A tryptophan, its broad indole ring set among helices, was the most distinctive residue of the site examined here. The target was a Fibrobacter protein of unknown function, or possibly one domain of it, and the binder was a 70-residue miniprotein. All structures and binding outcomes came from computational prediction, and none was measured.

Target sequence: MTKPAPKTNKPKRAYYNEMPVETIKIIHAIVKREELPREAAYDIGTAVKYQCRAGLKPDNDWKDDIRKAENYLHHARTGEWMKE

Starting binder sequence: MKSKLDQKVDRAAEEAKAALSKYKNPDPEYIELLIKSLKEFIKVLIELLGMSPEEIIEILKELIRLIKNN

Modelled complex:
């Protein structure tokens, strides 16, 4: 008995599959600018994700998500983390 | 006296606050922390990307809509 798992279309990028399409559009509008370093693009996208997550769930630790977003944005600007 | 960067950031942050006021917000502390985070986002848009005020305000309104409606 062969189990050809339906690996085609396996969501290897579940991170993007769980984001609202509008969030992806904002990230794409920012990160496709050619003057943006790739590390900064990742930082900005991650910060937007945390900002959106903080607003989605009433029982989420929204303070932690907002502080994570702030730290990633700081890193994008400076190359350094704010961490205590 | 504020720098020109700080003035642009504060102005865009005021537009973000105005956009947030359209939504039910759970907590004054949430608003303050979110605005602080958005100020860092605005600095990124200005310093790394050179965005105009119009681009920044448009992106902020879309981001706030996603934060509050998703």
């Amino acid at each position: 008995m062969t189990k050809p798992a339906p690996k085609t279309n396996k969501p290897k990028r579940a991170y993007y599959n769980e984001m609202p399409v509008e969030t992806i559009k904002i990230i794409h509008a920012i990160v496709k600018r050619e003057e943006l370093p790739r590390e900064a693009a990742y930082d900005i996208g991650t910060a937007v994700k945390y900002q959106c997550r903080a607003g989605l769930k009433p029982d989420n630790d929204w303070k932690d998500d907002i502080r994570k977003a702030e730290n990633y944005l700081h890193h994008a600007r400076t190359g350094e983390w704010m961490k205590e | 006296m504020k720098s020109k960067l700080d003035q642009k950031v504060d102005r865009a942050a005021e537009e973000a606050k105005a956009a947030l006021s359209k939504y039910k917000n759970p907590d004054p502390e949430y608003i303050e922390l979110l605005i602080k985070s958005l100020k860092e986002f605005i600095k990124v848009l200005i310093e790394l990307l050179g965005m105009s005020p119009e681009e920044i305000i448009e992106i902020l309104k879309e981001l706030i809509r996603l934060i509050k409606n998703n």

The binder's second helix ran from the target's Trp62 past Leu73 to Arg77, while its third lay against the target's Ile26, Gln51 and Cys52. Substitutions were made in the binder, always on the parent sequence, meaning the best design so far.

## Variant 1: Y30M, V44L, M51W, N70Y

Set against the parent sequence, this variant's predicted binding was inferior. Binder residues Tyr30, Val44, Met51 and Asn70 had touched the target around Trp62, Leu73, Arg33 and Pro20, respectively. Three substitutions added bulk, but the variant had no reliable binding pose, and none could be blamed individually.

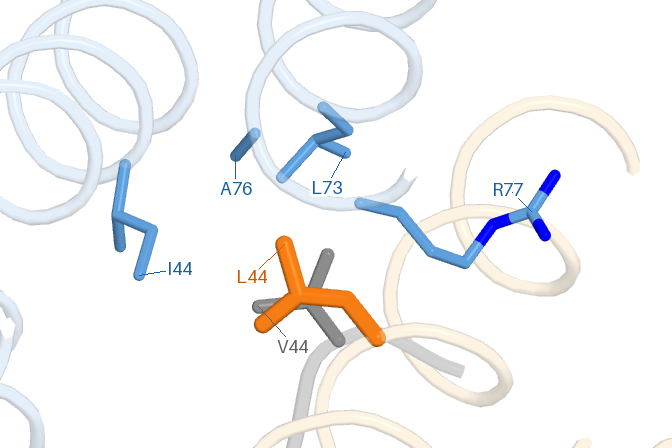
V44L is shown near target Ile44, Leu73 and Arg77, with the old side chain gray, the new one orange and target residues blue. Dashes in these pictures mark polar contacts in a single prediction; the description keeps to bonds found in a majority of the models.

## Variant 2: L49D

Variant L49D behaved in the model as a compromised binder. Leu49, ending the second helix, had packed against target Leu36 and formed a backbone hydrogen bond to Arg33. No dependable pose remained, perhaps because a carboxylate was ill suited to lie near the target's nonpolar Leu36 and acidic Glu35.

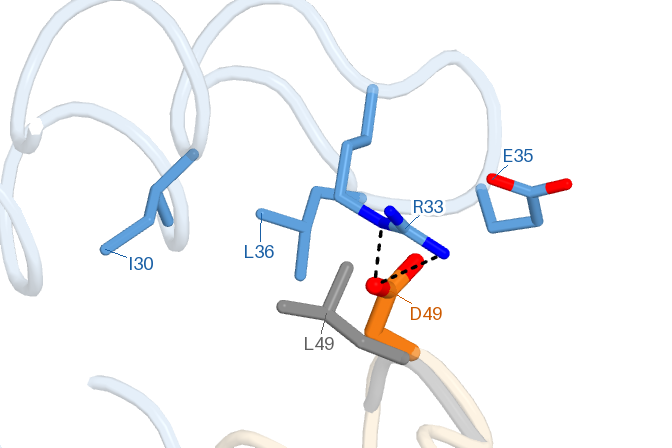
L49D is shown with target Arg33, Glu35 and Leu36.

## Variant 3: L63M

By the model's reckoning, L63M was a stronger binder than the parent sequence. Leu63, in the third helix, had only grazed the target, whereas methionine packed against its Ile26, Gln51 and Cys52. The longer, unbranched chain probably reached surface that leucine could not. Binder Ser37 also gained a backbone hydrogen bond to target Gln51, and L63M was carried forward.

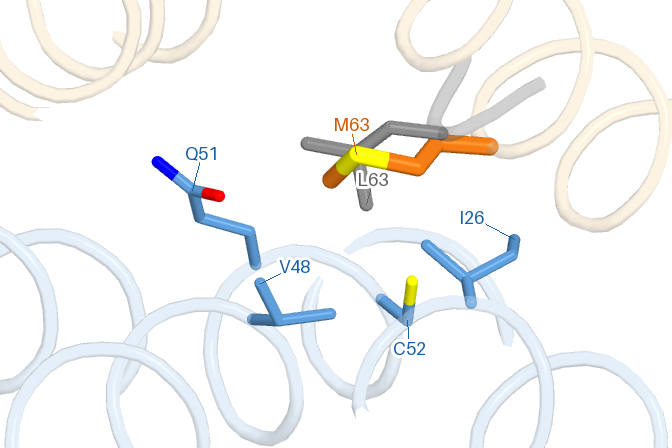
L63M is shown with target Ile26, Val48, Gln51 and Cys52.

## Variant 4: F41L

Relative to the parent sequence, F41L made the predicted interaction stronger. Phe41, midway along the second helix, had touched target Ile30, Val48 and Leu73, and leucine kept only the last two. The lost contact did not explain the gain, although a smaller aliphatic group may have fitted more comfortably. F41L was retained.

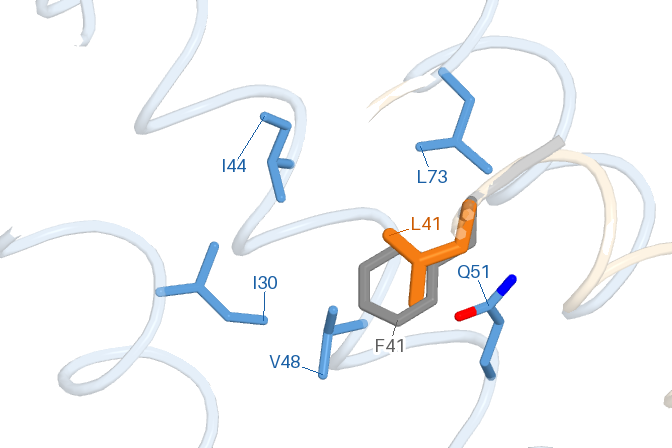
F41L is shown with target Ile30, Val48 and Leu73.

## Variant 5: L33I, L41Q, L49N, I67E

The computed affinity of this variant came out far behind that of the parent sequence. The original residues had packed on the target near Trp62, Val48, Leu36 and Cys52, respectively, and no convincing pose survived their replacement. Three nonpolar side chains had become polar or charged, a plausible but collective cause.

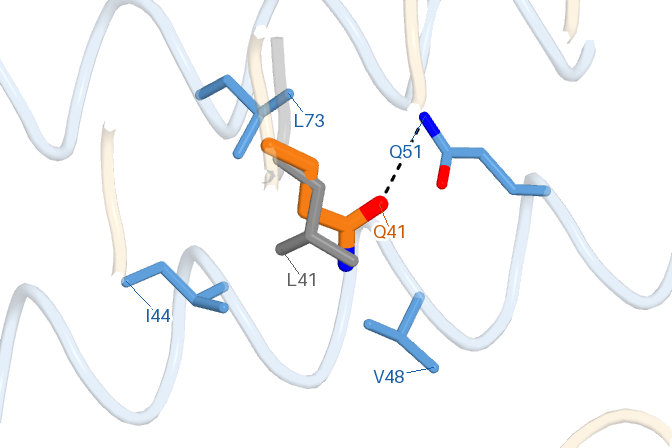
L41Q is shown with target Ile44, Val48 and Leu73.

## Variant 6: E29M, Y30F, L34M, L66V

Compared with the parent sequence, this variant's modelled binding was superior. Met29 traded a salt bridge to target Lys63 for packing on Trp62, where Phe30 also rested. Met34 packed on target Gln51 and Ile66, which leucine had scarcely reached. Val66 kept target Cys52 but gave up Pro20, Glu22 and Thr23. More nonpolar cover around the tryptophan may have helped, though no substitution was isolated. All four were carried forward.

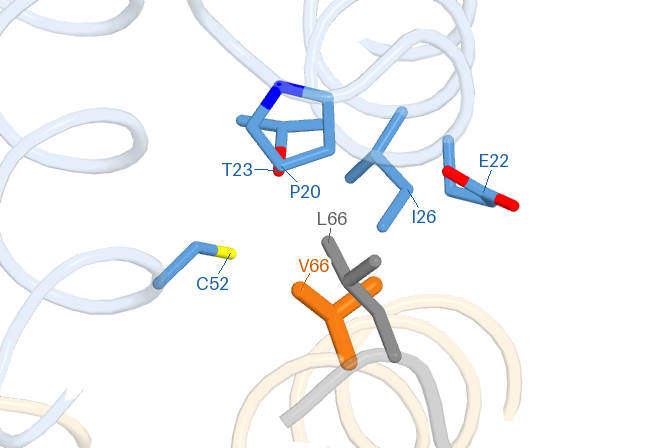
L66V is shown with target Pro20, Glu22, Thr23 and Cys52.

## Variant 7: M34S

Variant M34S was predicted to be a severely compromised binder. Methionine had packed on target Gln51 and Ile66, but serine only brushed Ile66. So short and polar a side chain probably left a gap in the interface.

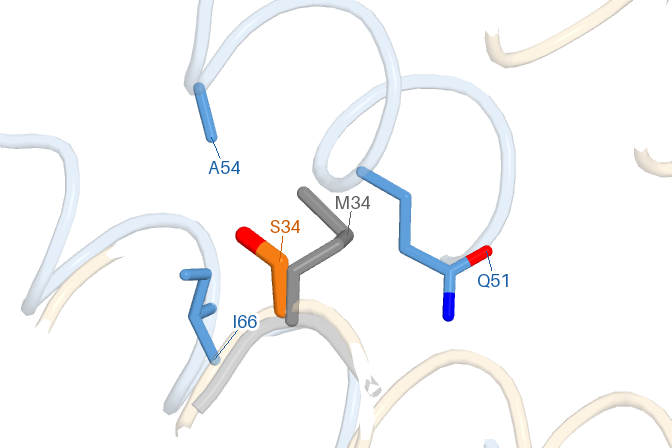
M34S is shown with target Gln51, Ala54 and Ile66.

## Variant 8: M29Q

In the model, M29Q was about as good a binder as the parent sequence. Glutamine preserved the packing on target Trp62 and added a hydrogen bond to Lys63, with no evident net benefit. The position apparently tolerated a polar tip on a long chain. Met29 stayed.

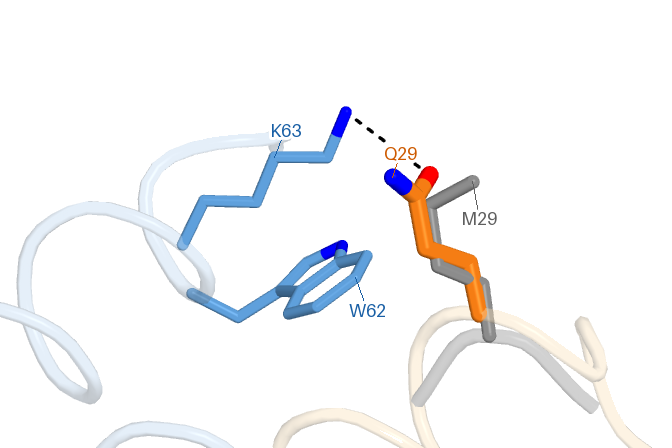
M29Q is shown with target Trp62 and Lys63.

## Variant 9: E15L, M34L, V44A, L49S

Together, these substitutions made the predicted interaction neither stronger nor weaker. Binder position 15 had no steady target contact in either form. Leu34 loosened from target Gln51 and Ile66, and Ala44 lost Leu73. Ser49 kept target Leu36 and formed a backbone hydrogen bond to Arg33. Gains and losses may have cancelled, and the parent sequence stood.

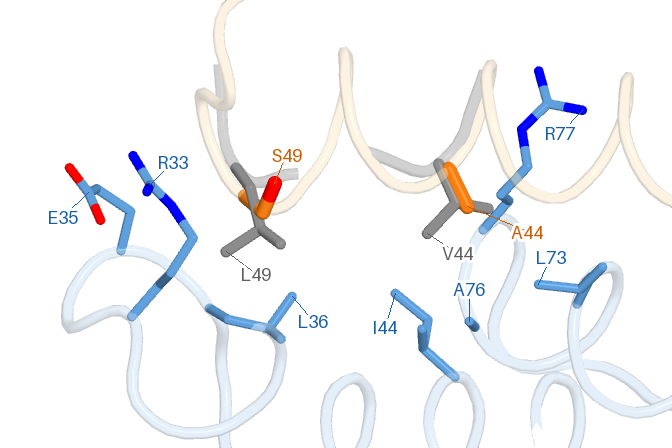
V44A and L49S are shown with target Arg33, Leu36, Ile44, Leu73 and Arg77.

## Variant 10: M63S

The predicted affinity of M63S fell far behind that of the parent sequence. Methionine had packed among target Ile26, Val48, Gln51 and Cys52, while serine made only glancing contact with Ile26 and Cys52. The substitution presumably left this pocket unfilled.

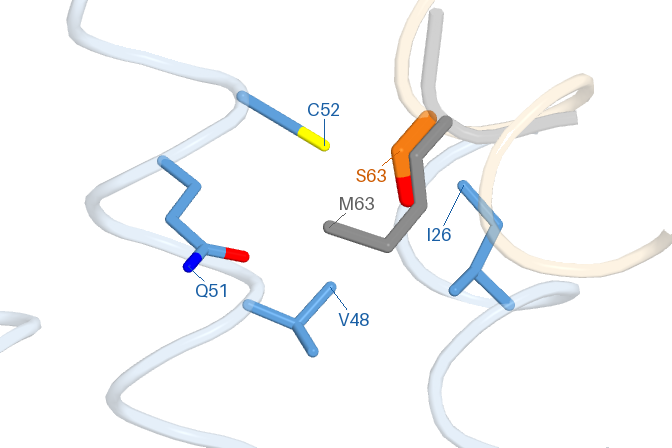
M63S is shown with target Ile26, Val48, Gln51 and Cys52.

## Variant 11: M63Y

Against the parent sequence, the computed binding of M63Y was greatly inferior. Tyrosine kept target Ile26, Gln51 and Cys52, even hydrogen bonding to Gln51, but lost Val48. Elsewhere, the salt bridge from binder Lys36 to target Glu70 disappeared. The rigid ring may have shifted the binder, suggesting that the pocket required shape as well as volume.

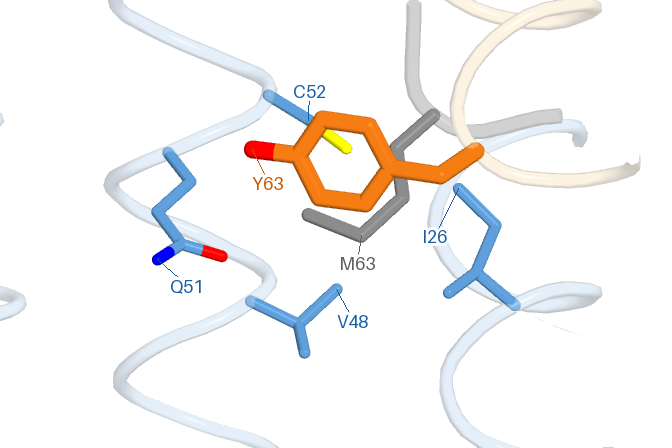
M63Y is shown with target Ile26, Val48, Gln51 and Cys52.

## Variant 12: V44A, E62Q

This variant behaved in the model as an improved binder. Valine had touched target Ile44, Leu73 and Arg77, and alanine kept only Arg77. Gln62 packed on target Ile26 as glutamate had, but without a charge. Binder Lys43 and Leu45 gained packing on target Arg77 and Ile30, respectively, so the helix may have settled differently. Neither substitution could be credited alone, and both were retained.

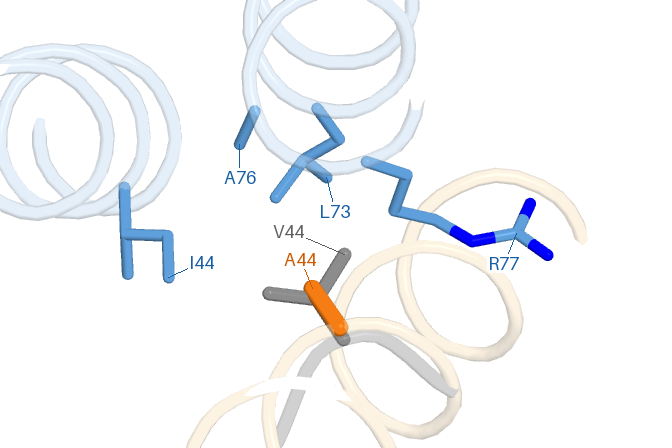
V44A is shown with target Ile44, Leu73 and Arg77.

## Variant 13: L33N, L49V

By prediction, this variant was a weaker binder than the parent sequence. Leu33 had packed on target Trp62 and Ile66, and asparagine lost Ile66. Val49 kept target Arg33 and Leu36 but lost Glu35. Either reduction in packing could have contributed.

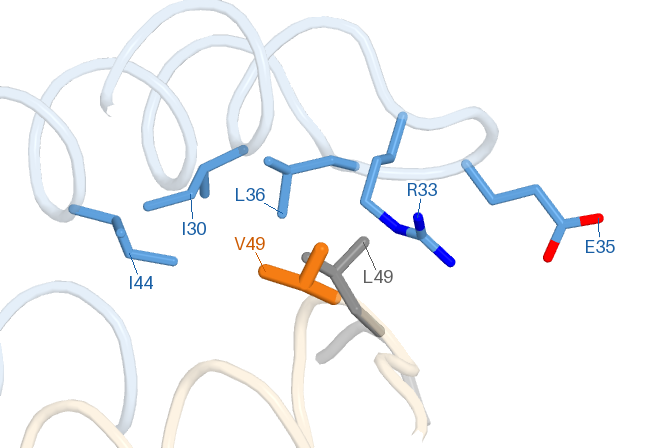
L49V is shown with target Arg33, Glu35 and Leu36.

## Variant 14: L33N, L48V

Relative to the parent sequence, this pair weakened the modelled interaction. Asn33 kept both target Trp62 and Ile66, though it placed an amide against nonpolar surface. Position 48 moved from target Leu36 and Ala76 to Ile44 and Arg77, and the binder's salt bridge to Glu70 was lost. The two substitutions' effects could not be separated.

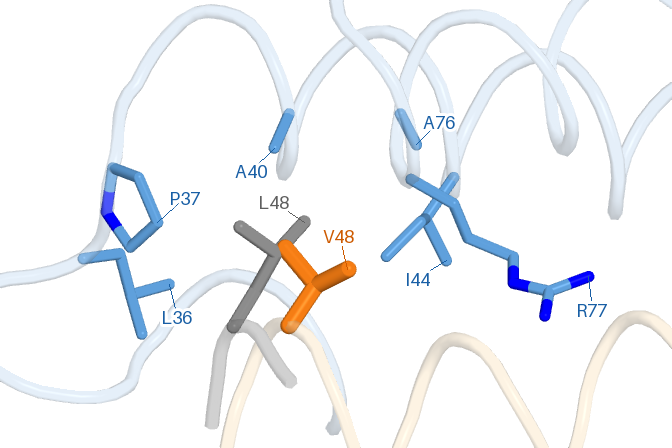
L48V is shown with target Leu36, Ile44, Ala76 and Arg77.

## Variant 15: M29E, K36E, L49V, V66I

The expected affinity of this variant came out behind that of the parent sequence. Glu29 regained the salt bridge to target Lys63, and Ile66 reached target Glu22 and Thr23, while Val49 lost Glu35. K36E replaced the salt bridge to target Glu70 with a like charge that hardly made contact. Repulsion was a plausible factor, but was not tested alone.

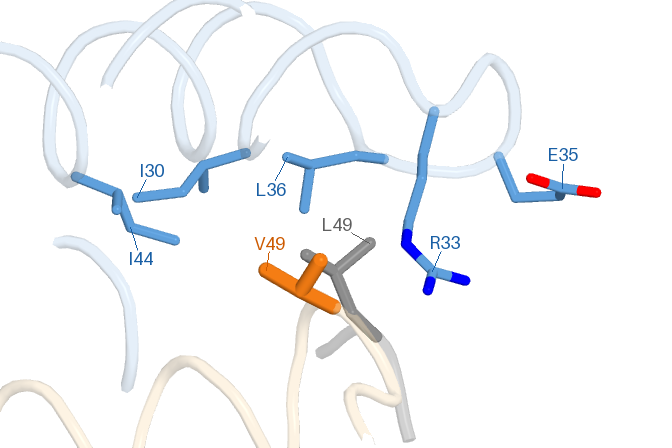
L49V is shown with target Ile30, Arg33, Glu35 and Leu36.

## Variant 16: L49V

Set against the parent sequence, L49V alone gave inferior predicted binding. Valine kept target Arg33 and Leu36 and added a backbone hydrogen bond to Arg33, but lost Glu35. The distant salt bridge to target Glu70 also broke. Since serine had been tolerated here alongside other substitutions, valine's β-branching, awkward in a helix, may have mattered more than its size.

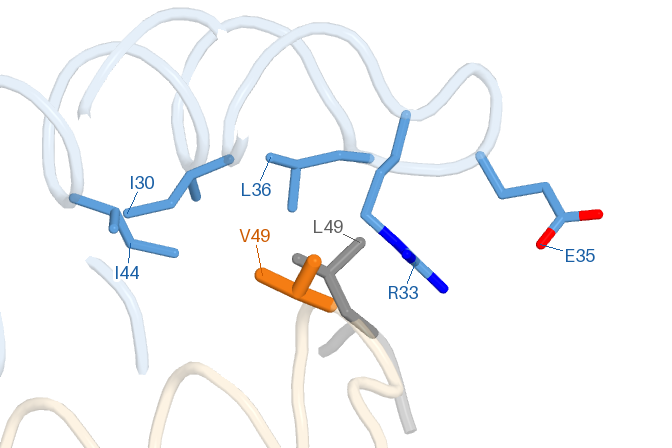
L49V is shown with target Arg33, Glu35, Leu36 and Ile44.

## The resulting design

Variant 12 was the best overall, with a confidently modelled interface and far better predicted binding than the starting design. It carried E29M, Y30F, L34M, F41L, V44A, E62Q, L63M and L66V.

Final binder sequence: MKSKLDQKVDRAAEEAKAALSKYKNPDPMFIELMIKSLKELIKALIELLGMSPEEIIEILKQMIRVIKNN

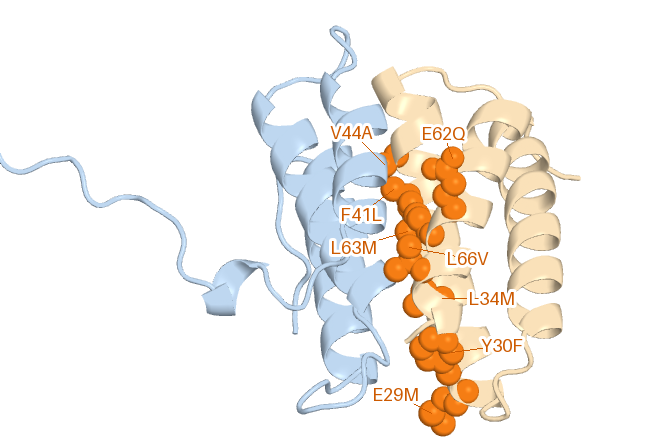
The final complex is shown with the target pale blue, the binder pale orange and side chains that differ from the start as orange spheres.

The predictions favored nonpolar side chains of well-matched shape. The clearest case was methionine at binder position 63, against target Ile26, Val48, Gln51 and Cys52, where leucine, serine and tyrosine all fared worse. Leucine was preferred to phenylalanine at binder position 41, facing target Val48 and Leu73, and to aspartate or valine at 49, beside target Leu36. Binder position 34 favored a long nonpolar chain over serine, while 29 accepted methionine or glutamine against target Trp62.

Support was less direct for binder Phe30 and Leu33 around that tryptophan, for Ala44 and Leu48, and for Gln62. The best model also paired binder Lys36 with target Glu70, Glu40 and Glu47 with Arg77, and Glu55 with Arg33, and hydrogen bonded binder Ser37 to target Gln51. Overall, the predictions favored keeping these polar pairings while avoiding short polar residues at binder positions 34 and 63, aromatic rings at 41 and 63, and negative charge or β-branching at 49.